The target is the oxidative damage protection protein from Acidobacteriota, or possibly one domain of it: MNGATVACARCGRSGAPALAKAPVPGPLGVEIRARVCSECWAEWRSVEVMAINELRLNFMDPSAQDILAAEMRRFLGLDGAPGTEPEKNPDPR

Our starting design is a minibinder of 93 residues: HDPDYTLSFWAKKLPDGTYKAAIIVYSKKKRKALYLVEVKGYPRVYVKKNVKSPEAVADELAIPMSEKEFKKFKKNYLKNRDFYLNIGKRHLQ

Predicted complex (target, then binder):
Amino acid sequence: MNGATVACARCGRSGAPALAKAPVPGPLGVEIRARVCSECWAEWRSVEVMAINELRLNFMDPSAQDILAAEMRRFLGLDGAPGTEPEKNPDPR
Amino acid sequence: HDPDYTLSFWAKKLPDGTYKAAIIVYSKKKRKALYLVEVKGYPRVYVKKNVKSPEAVADELAIPMSEKEFKKFKKNYLKNRDFYLNIGKRHLQ
């Protein structure tokens, strides 16, 4: 289905153009493909180099890749996503 | 894996015992490169067009670092090669 659409977490459109494939490797890429439209992904790409430079991340620090991933998630509107942090099971048992 | 892109670590030891180093993603087909160097302990990312010699450009962009900083930068590169390659690929398209 080459006209696939997605309900985009960033822009809010329910029929926005979907990404054809995961844009980054790993679970984050799967989440982005499922929840972010191609146009909002392109916006992140257009600012990512500037974001890396402006955040002054120290990639010698192992946490810096996680910080960049967190900024990507925040920019794309994924912070409140169901898979980000599991809520406690609503089952009070 | 994409054969149109190469990832490399460029380094040069200076007479005073410091080092220049850069992480390079290069597309020979597009003659474009992404460089990641360290400036004052933070990454600085450059995207350059019309690149014939990626190593010569790396030498122009890199700032000398201590041997301790160099060893940490190299260790980080070796541990995270896929991370750096993927940043380069999404910015050299």
């Amino acid at each position: 289905m080459n006209g696939a659409t997605v309900a985009c977490a960033r822009c809010g459109r329910s029929g926005a153009p979907a990404l054809a494939k995961a844009p980054v490797p790993g679970p984050l890429g799967v989440e982005i493909r499922a929840r972010v439209c191609s146009e909002c992904w392109a916006e992140w790409r257009s600012v990512e180099v500037m974001a890396i430079n402006e955040l002054r991340l120290n990639f010698m620090d192992p946490s810096a890749q996680d910080i960049l991933a967190a900024e990507m998630r925040r920019f794309l509107g994924l912070d409140g996503a169901p898979g980000t942090e599991p809520e406690k099971n609503p089952d009070p048992r | 894996h994409d054969p149109d892109y190469t990832l490399s670590f460029w380094a040069k030891k200076l007479p005073d015992g410091t080092y220049k180093a850069a992480i390079i993603v290069y597309s020979k087909k597009k003659r474009k490169a992404l460089y990641l160097v360290e400036v004052k302990g933070y990454p600085r990312v450059y995207v350059k067009k019309n690149v014939k010699s990626p190593e010569a450009v790396a030498d122009e962009l890199a700032i000398p670092m201590s041997e301790k900083e160099f060893k940490k930068f190299k260790k980080n590169y070796l541990k995270n090669r896929d991370f750096y390659l993927n940043i380069g690929k999404r910015h050299l398209q």

The site has a helical part, which includes the target's W41, R45, E48, V49, I52 and N53, and a loop running from R56 to M60, with Q65 and L68 on a helix beyond it. The binder meets this surface with its third and fourth strands and its second helix. All the structures and binding effects we will discuss come from computation, not from experiment. We compare each variant with the parent, meaning the best design so far.

We begin on the binder's fourth strand with Y42→L, which leaves predicted binding about the same. Tyrosine rests against the target's R56, and leucine does too, so this contact does not seem to need an aromatic ring. The parent keeps Y42.

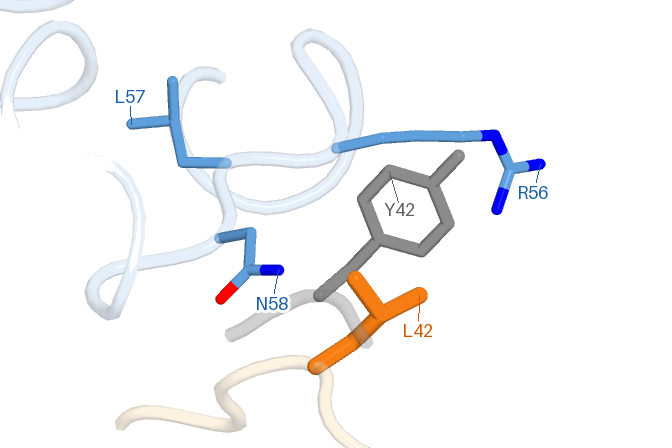
Y42→L near the target's R56, L57 and N58, with the old side chain in gray, the new one in orange and target residues in blue. Dashes in these pictures mark polar contacts in a single prediction; a bond that most other predictions lack is treated as absent in the text.

Pairing Y84→S with Q93→K gives a poorer predicted binder. In the parent, Y84 on the second helix grazes the target's F59, and the terminal Q93 hydrogen-bonds to the target's R45. The variant cannot be placed reliably on the target, so we have no new contacts to examine and cannot say which mutation is responsible. Neither is kept.

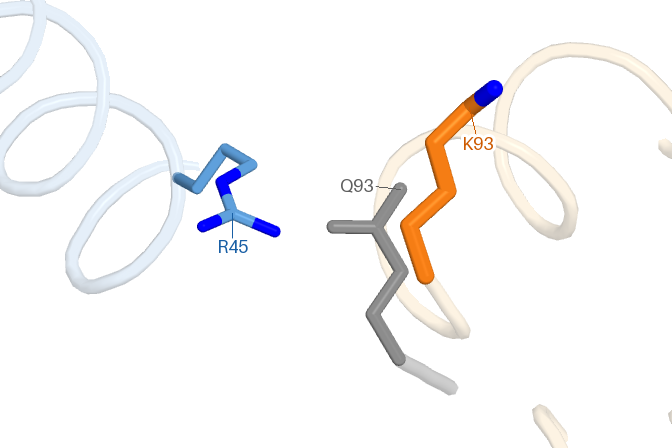
Q93→K beside the target's R45.

Now take E38→Y together with Q93→N, a pair predicted to improve binding greatly. On the third strand, E38 lies against the target's M60. Tyrosine keeps that contact and adds a hydrogen bond to the target's N58, and its ring is plausibly a better neighbor for methionine than a charged carboxylate is. Meanwhile, the shorter N93 gives up the hydrogen bond to the target's R45, and the binder's P43 loses contact with the target's F59. The contacts point toward position 38, but this variant alone cannot divide the credit. Both mutations go into the new parent.

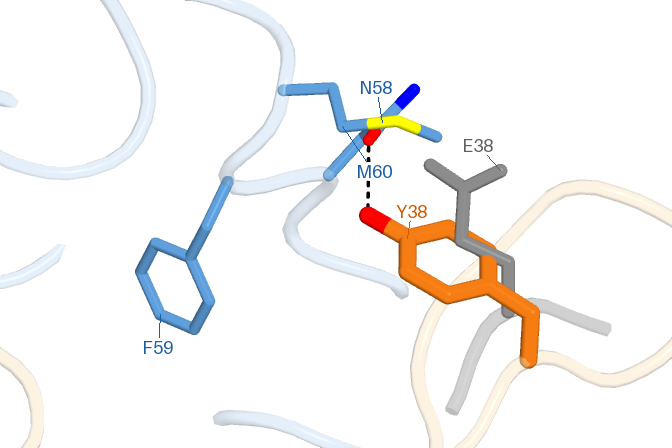
E38→Y with the target's N58, F59 and M60.

On the second helix, H91→Q is computed to be favorable. Histidine sits against the target's R45, E48 and V49 and hydrogen-bonds to E48. Glutamine preserves that bond and the V49 contact, and also hydrogen-bonds to the backbone of R45. Its flexible amide may fit the polar groups of this target helix better than a rigid ring does. We carry Q91 forward.

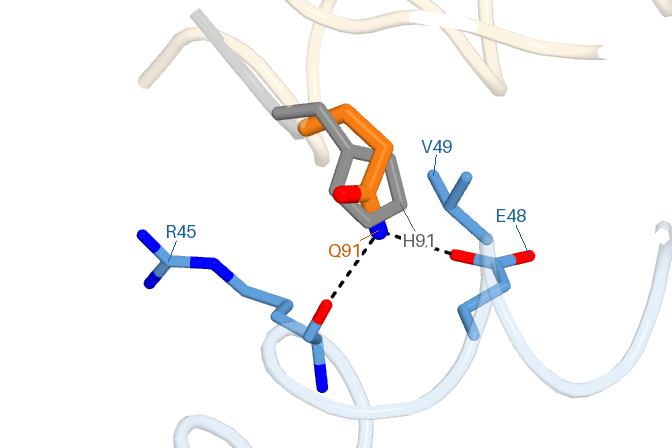
H91→Q facing the target's R45, E48 and V49.

Restoring glutamate with Y38→E is predicted to impair binding. In this parent, tyrosine lies against the target's M60 and hydrogen-bonds to N58 and the backbone of F59 in the same loop. Glutamate makes neither bond and only brushes M60. With position 38 changed alone, we can say that tyrosine contributes, though it need not account for the whole of the earlier gain. Y38 stays.

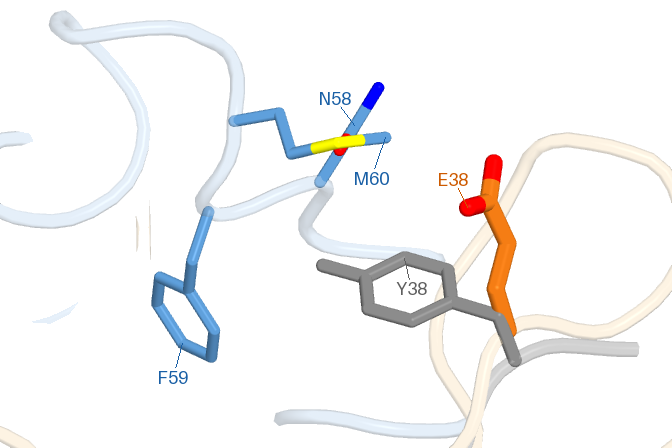
Y38→E alongside the target's N58, F59 and M60.

With F83→T, on the second helix, the design is a far poorer predicted binder. Phenylalanine spans the target's F59, Q65 and L68. Threonine still meets F59 and Q65, and even hydrogen-bonds to Q65, but it no longer reaches L68. The binder's L36 also loses contact with the target's F59, and Y38 loses its bond to that residue's backbone. A new hydrogen bond apparently cannot make up for so much nonpolar surface, and we keep F83.

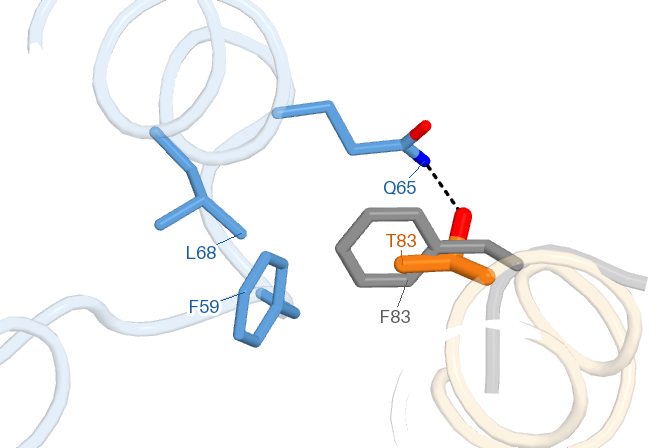
F83→T among the target's F59, Q65 and L68.

At the same position, F83→L is computed to be strongly unfavorable. Leucine touches the target's F59 and Q65 but, like threonine, misses L68. Elsewhere, the binder's L36 and N86 lose their respective contacts with the target's F59 and P25. Being hydrophobic is therefore not enough, and the likely requirement is the reach and flat face of the aromatic ring. The parent is unchanged.

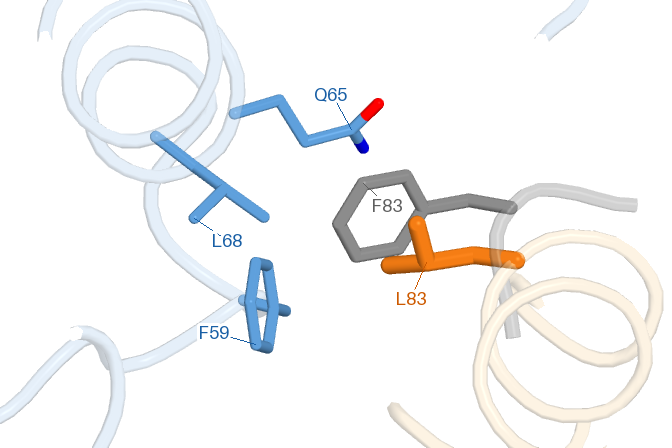
F83→L among the target's F59, Q65 and L68.

The variant carrying Y42→Q and N76→A is a poorer predicted binder. Glutamine at 42 has only a glancing contact with the target's R56, where tyrosine lay against it. On the second helix, N76 hydrogen-bonds to the backbone of the target's F59 and touches the neighboring M60, while alanine retains just the M60 contact. Either loss could matter, and we take neither mutation forward.

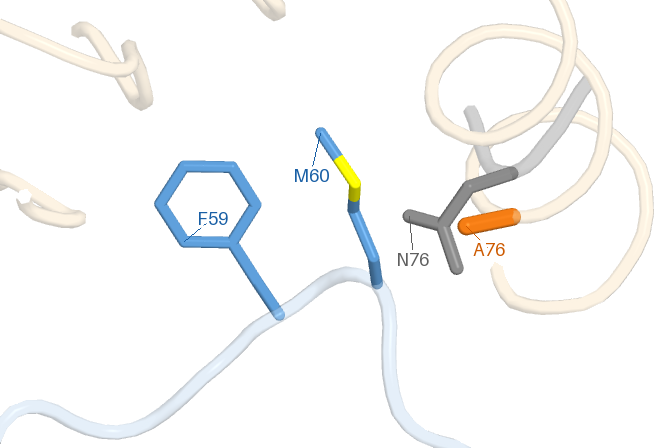
N76→A next to the target's F59 and M60.

One helical turn away, K72→V makes no appreciable difference to predicted binding. Both side chains lean on the target's M60, which suggests that lysine's hydrocarbon portion makes the contact and its charge is dispensable. The binder's Y38 loses its bond to the target's F59 backbone, and P43 loses contact with the target's L57, without an evident net cost. We stay with K72.

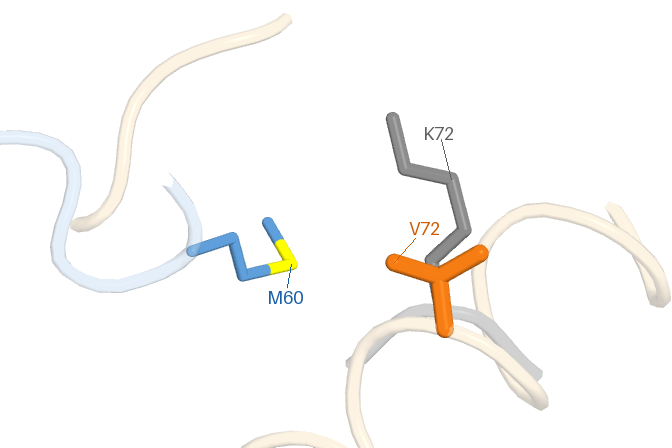
K72→V beside the target's M60.

Next is N76→D, which is predicted to impair binding. Aspartate is nearly the same shape as asparagine and still touches the target's M60, but the hydrogen bond to the target's F59 backbone disappears, as does the one from the binder's Y38. Asparagine has an amide that can donate to a backbone carbonyl, whereas a carboxylate can only accept. That is a plausible explanation, although the added charge may also contribute. N76 remains.

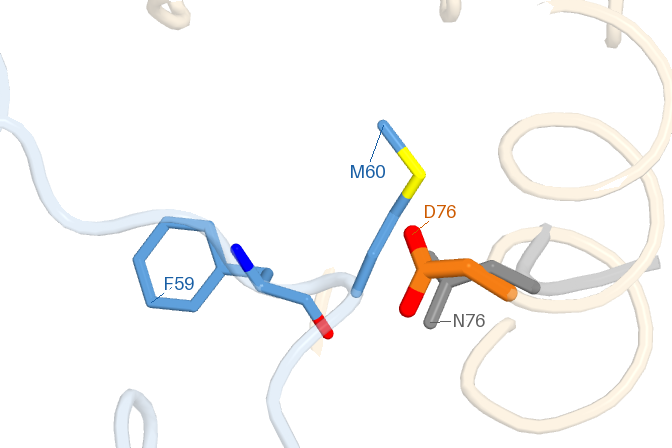
N76→D next to the target's F59 and M60.

Combining E69→L with F83→G produces a much poorer predicted binder. The parent's E69 only skims the target's M60, whereas F83 lies across the target's F59, Q65 and L68. No dependable bound arrangement emerges for the variant. Losing the ring would fit what we saw with threonine and leucine, and glycine may also loosen the helix, but we cannot rule out a part for E69→L. The pair is set aside.

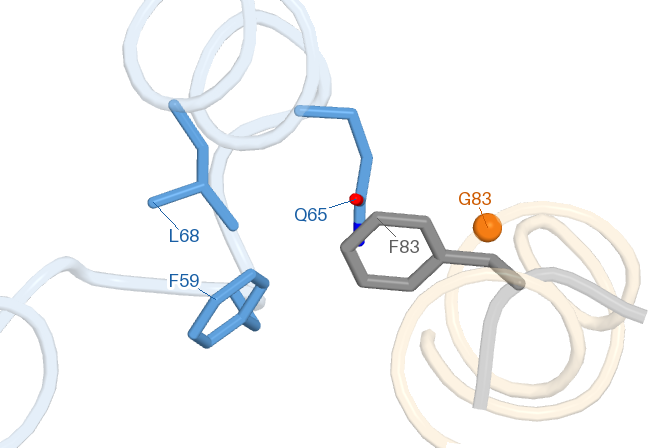
F83→G with the target's F59, Q65 and L68.

Together, G41→S and N76→M are computed to be unfavorable. At position 41, in a binder loop, glycine and serine both make only marginal contact with the target's N58. Methionine at 76 keeps the contact with the target's M60 but lacks the bond to the F59 backbone. The binder's Y38 also loses its hydrogen bonds to that target loop, while its R44 gains a contact with the target's N53. The missing bond from 76 is common to alanine, aspartate and methionine, though only aspartate was tested alone. The parent stands.

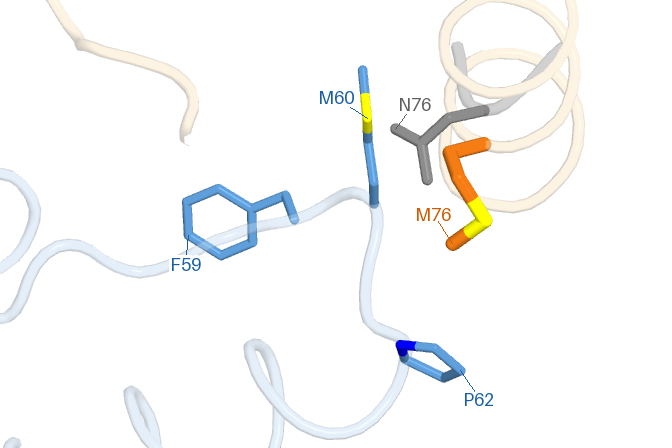
N76→M near the target's F59, M60 and P62.

F73→G with R90→K, both on the second helix, is predicted to impair binding severely. In the parent, F73 lightly touches the target's M60. R90 lies against the target's W41, forms a salt bridge with E48 and hydrogen-bonds through its own backbone to R45. Lysine keeps the charge but lacks arginine's broad, flat end, and glycine could destabilize the binder's helix. These remain possibilities, because the variant's position on the target is uncertain. We retain F73 and R90.

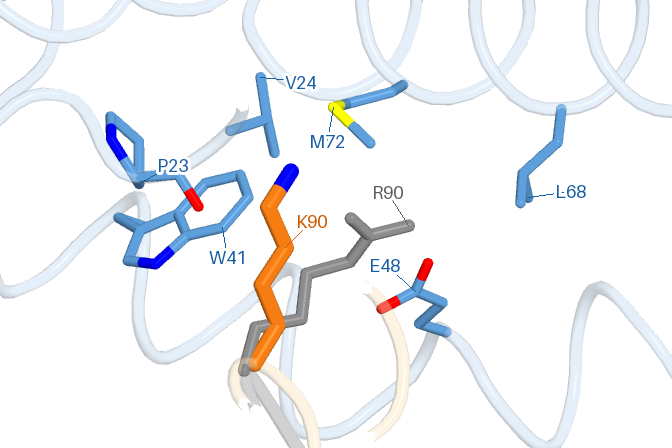
R90→K, with the variant superimposed on the parent's pose, among the target's P23, V24, W41, E48, L68 and M72.

Back on the fourth strand, P43→T yields a better predicted binder. Proline rests against the target's R56, L57 and N58. Threonine makes a backbone-to-backbone hydrogen bond with L57, bonds to that same backbone through its side chain, and sits against the target's N58 and F59. Proline has neither a backbone NH nor a hydroxyl, so the mutation probably lets the strand pair more fully with the target loop. The gain comes even though the binder's Y38 loses its hydrogen bonds to N58 and F59. T43 joins the parent.

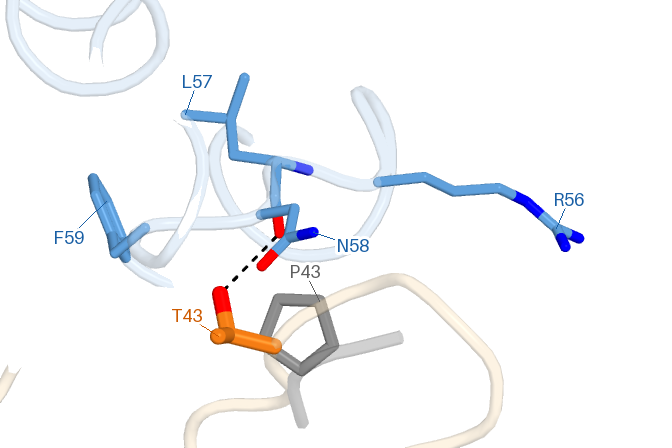
P43→T along the target's R56, L57, N58 and F59.

Lengthening a side chain on the second helix with N80→Q is computed to be about neutral. Glutamine keeps asparagine's hydrogen bond to the target's Q65 and adds one to the target's F59 backbone. However, the side chain of the binder's T43 loses its bond to the target's L57, so the changes may offset each other. The parent keeps N80.

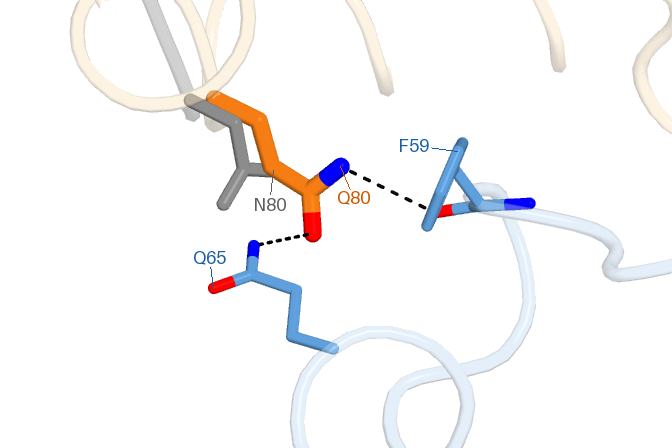
N80→Q with the target's F59 and Q65.

With G41→S and E69→D, predicted binding is essentially unchanged. In this parent, the backbone at 41 hydrogen-bonds to the target's N58, and it does so with serine as well. At 69, either acidic side chain scarcely reaches the target's M60. The similar contacts fit the similar outcome, and neither mutation is adopted.

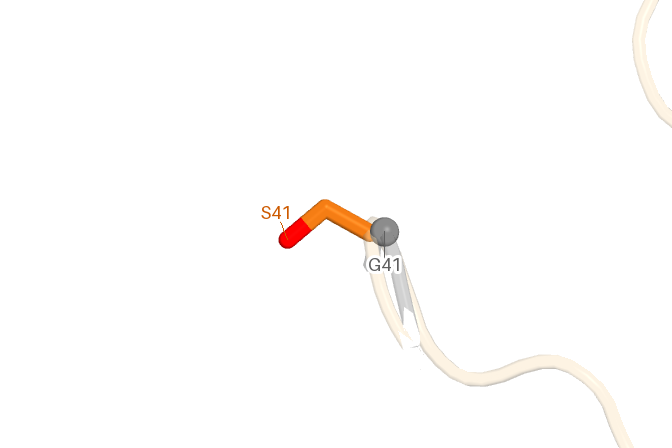
G41→S in the binder, with no target residue near enough to be drawn.

The best design of the series thus carries E38→Y, P43→T, H91→Q and Q93→N. It is a far better predicted binder than the start, and its interface is modelled with confidence.

Here is its sequence: HDPDYTLSFWAKKLPDGTYKAAIIVYSKKKRKALYLVYVKGYTRVYVKKNVKSPEAVADELAIPMSEKEFKKFKKNYLKNRDFYLNIGKRQLN

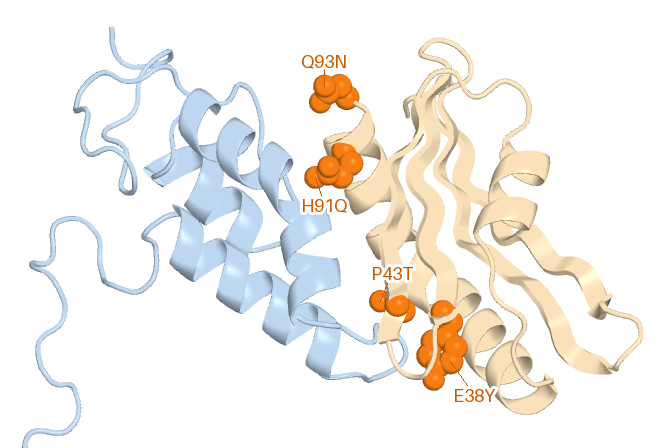
The whole final complex, with the target in pale blue, the binder in pale orange and the side chains that differ from the start as orange spheres.

So what does this target want from a binder? The predictions most clearly favor a large aromatic side chain at binder position 83, where phenylalanine spans the target's F59, Q65 and L68, with the binder's L36 and Y84 also gathering around F59. Along the target loop, they favor tyrosine at 38 against M60, and polar groups that engage the loop's backbone: threonine at 43 for L57, and asparagine at 76 for F59. At the target helix, they favor glutamine at 91, bonding to E48 and the backbone of R45. Arginine at 90 is worth retaining beside the target's W41 and E48, although it was never changed alone.

The same predictions argue against shrinking position 83, even to another hydrophobic residue, and against glutamate at 38, proline at 43 or the loss of the amide at 76. Glycine in the second helix calls for caution, though that evidence comes only from paired mutations. There is more latitude for leucine at 42, valine at 72 and glutamine at 80. Finally, an extra hydrogen bond does not by itself make a better predicted binder, so we should always check what the rest of the interface gives up in exchange.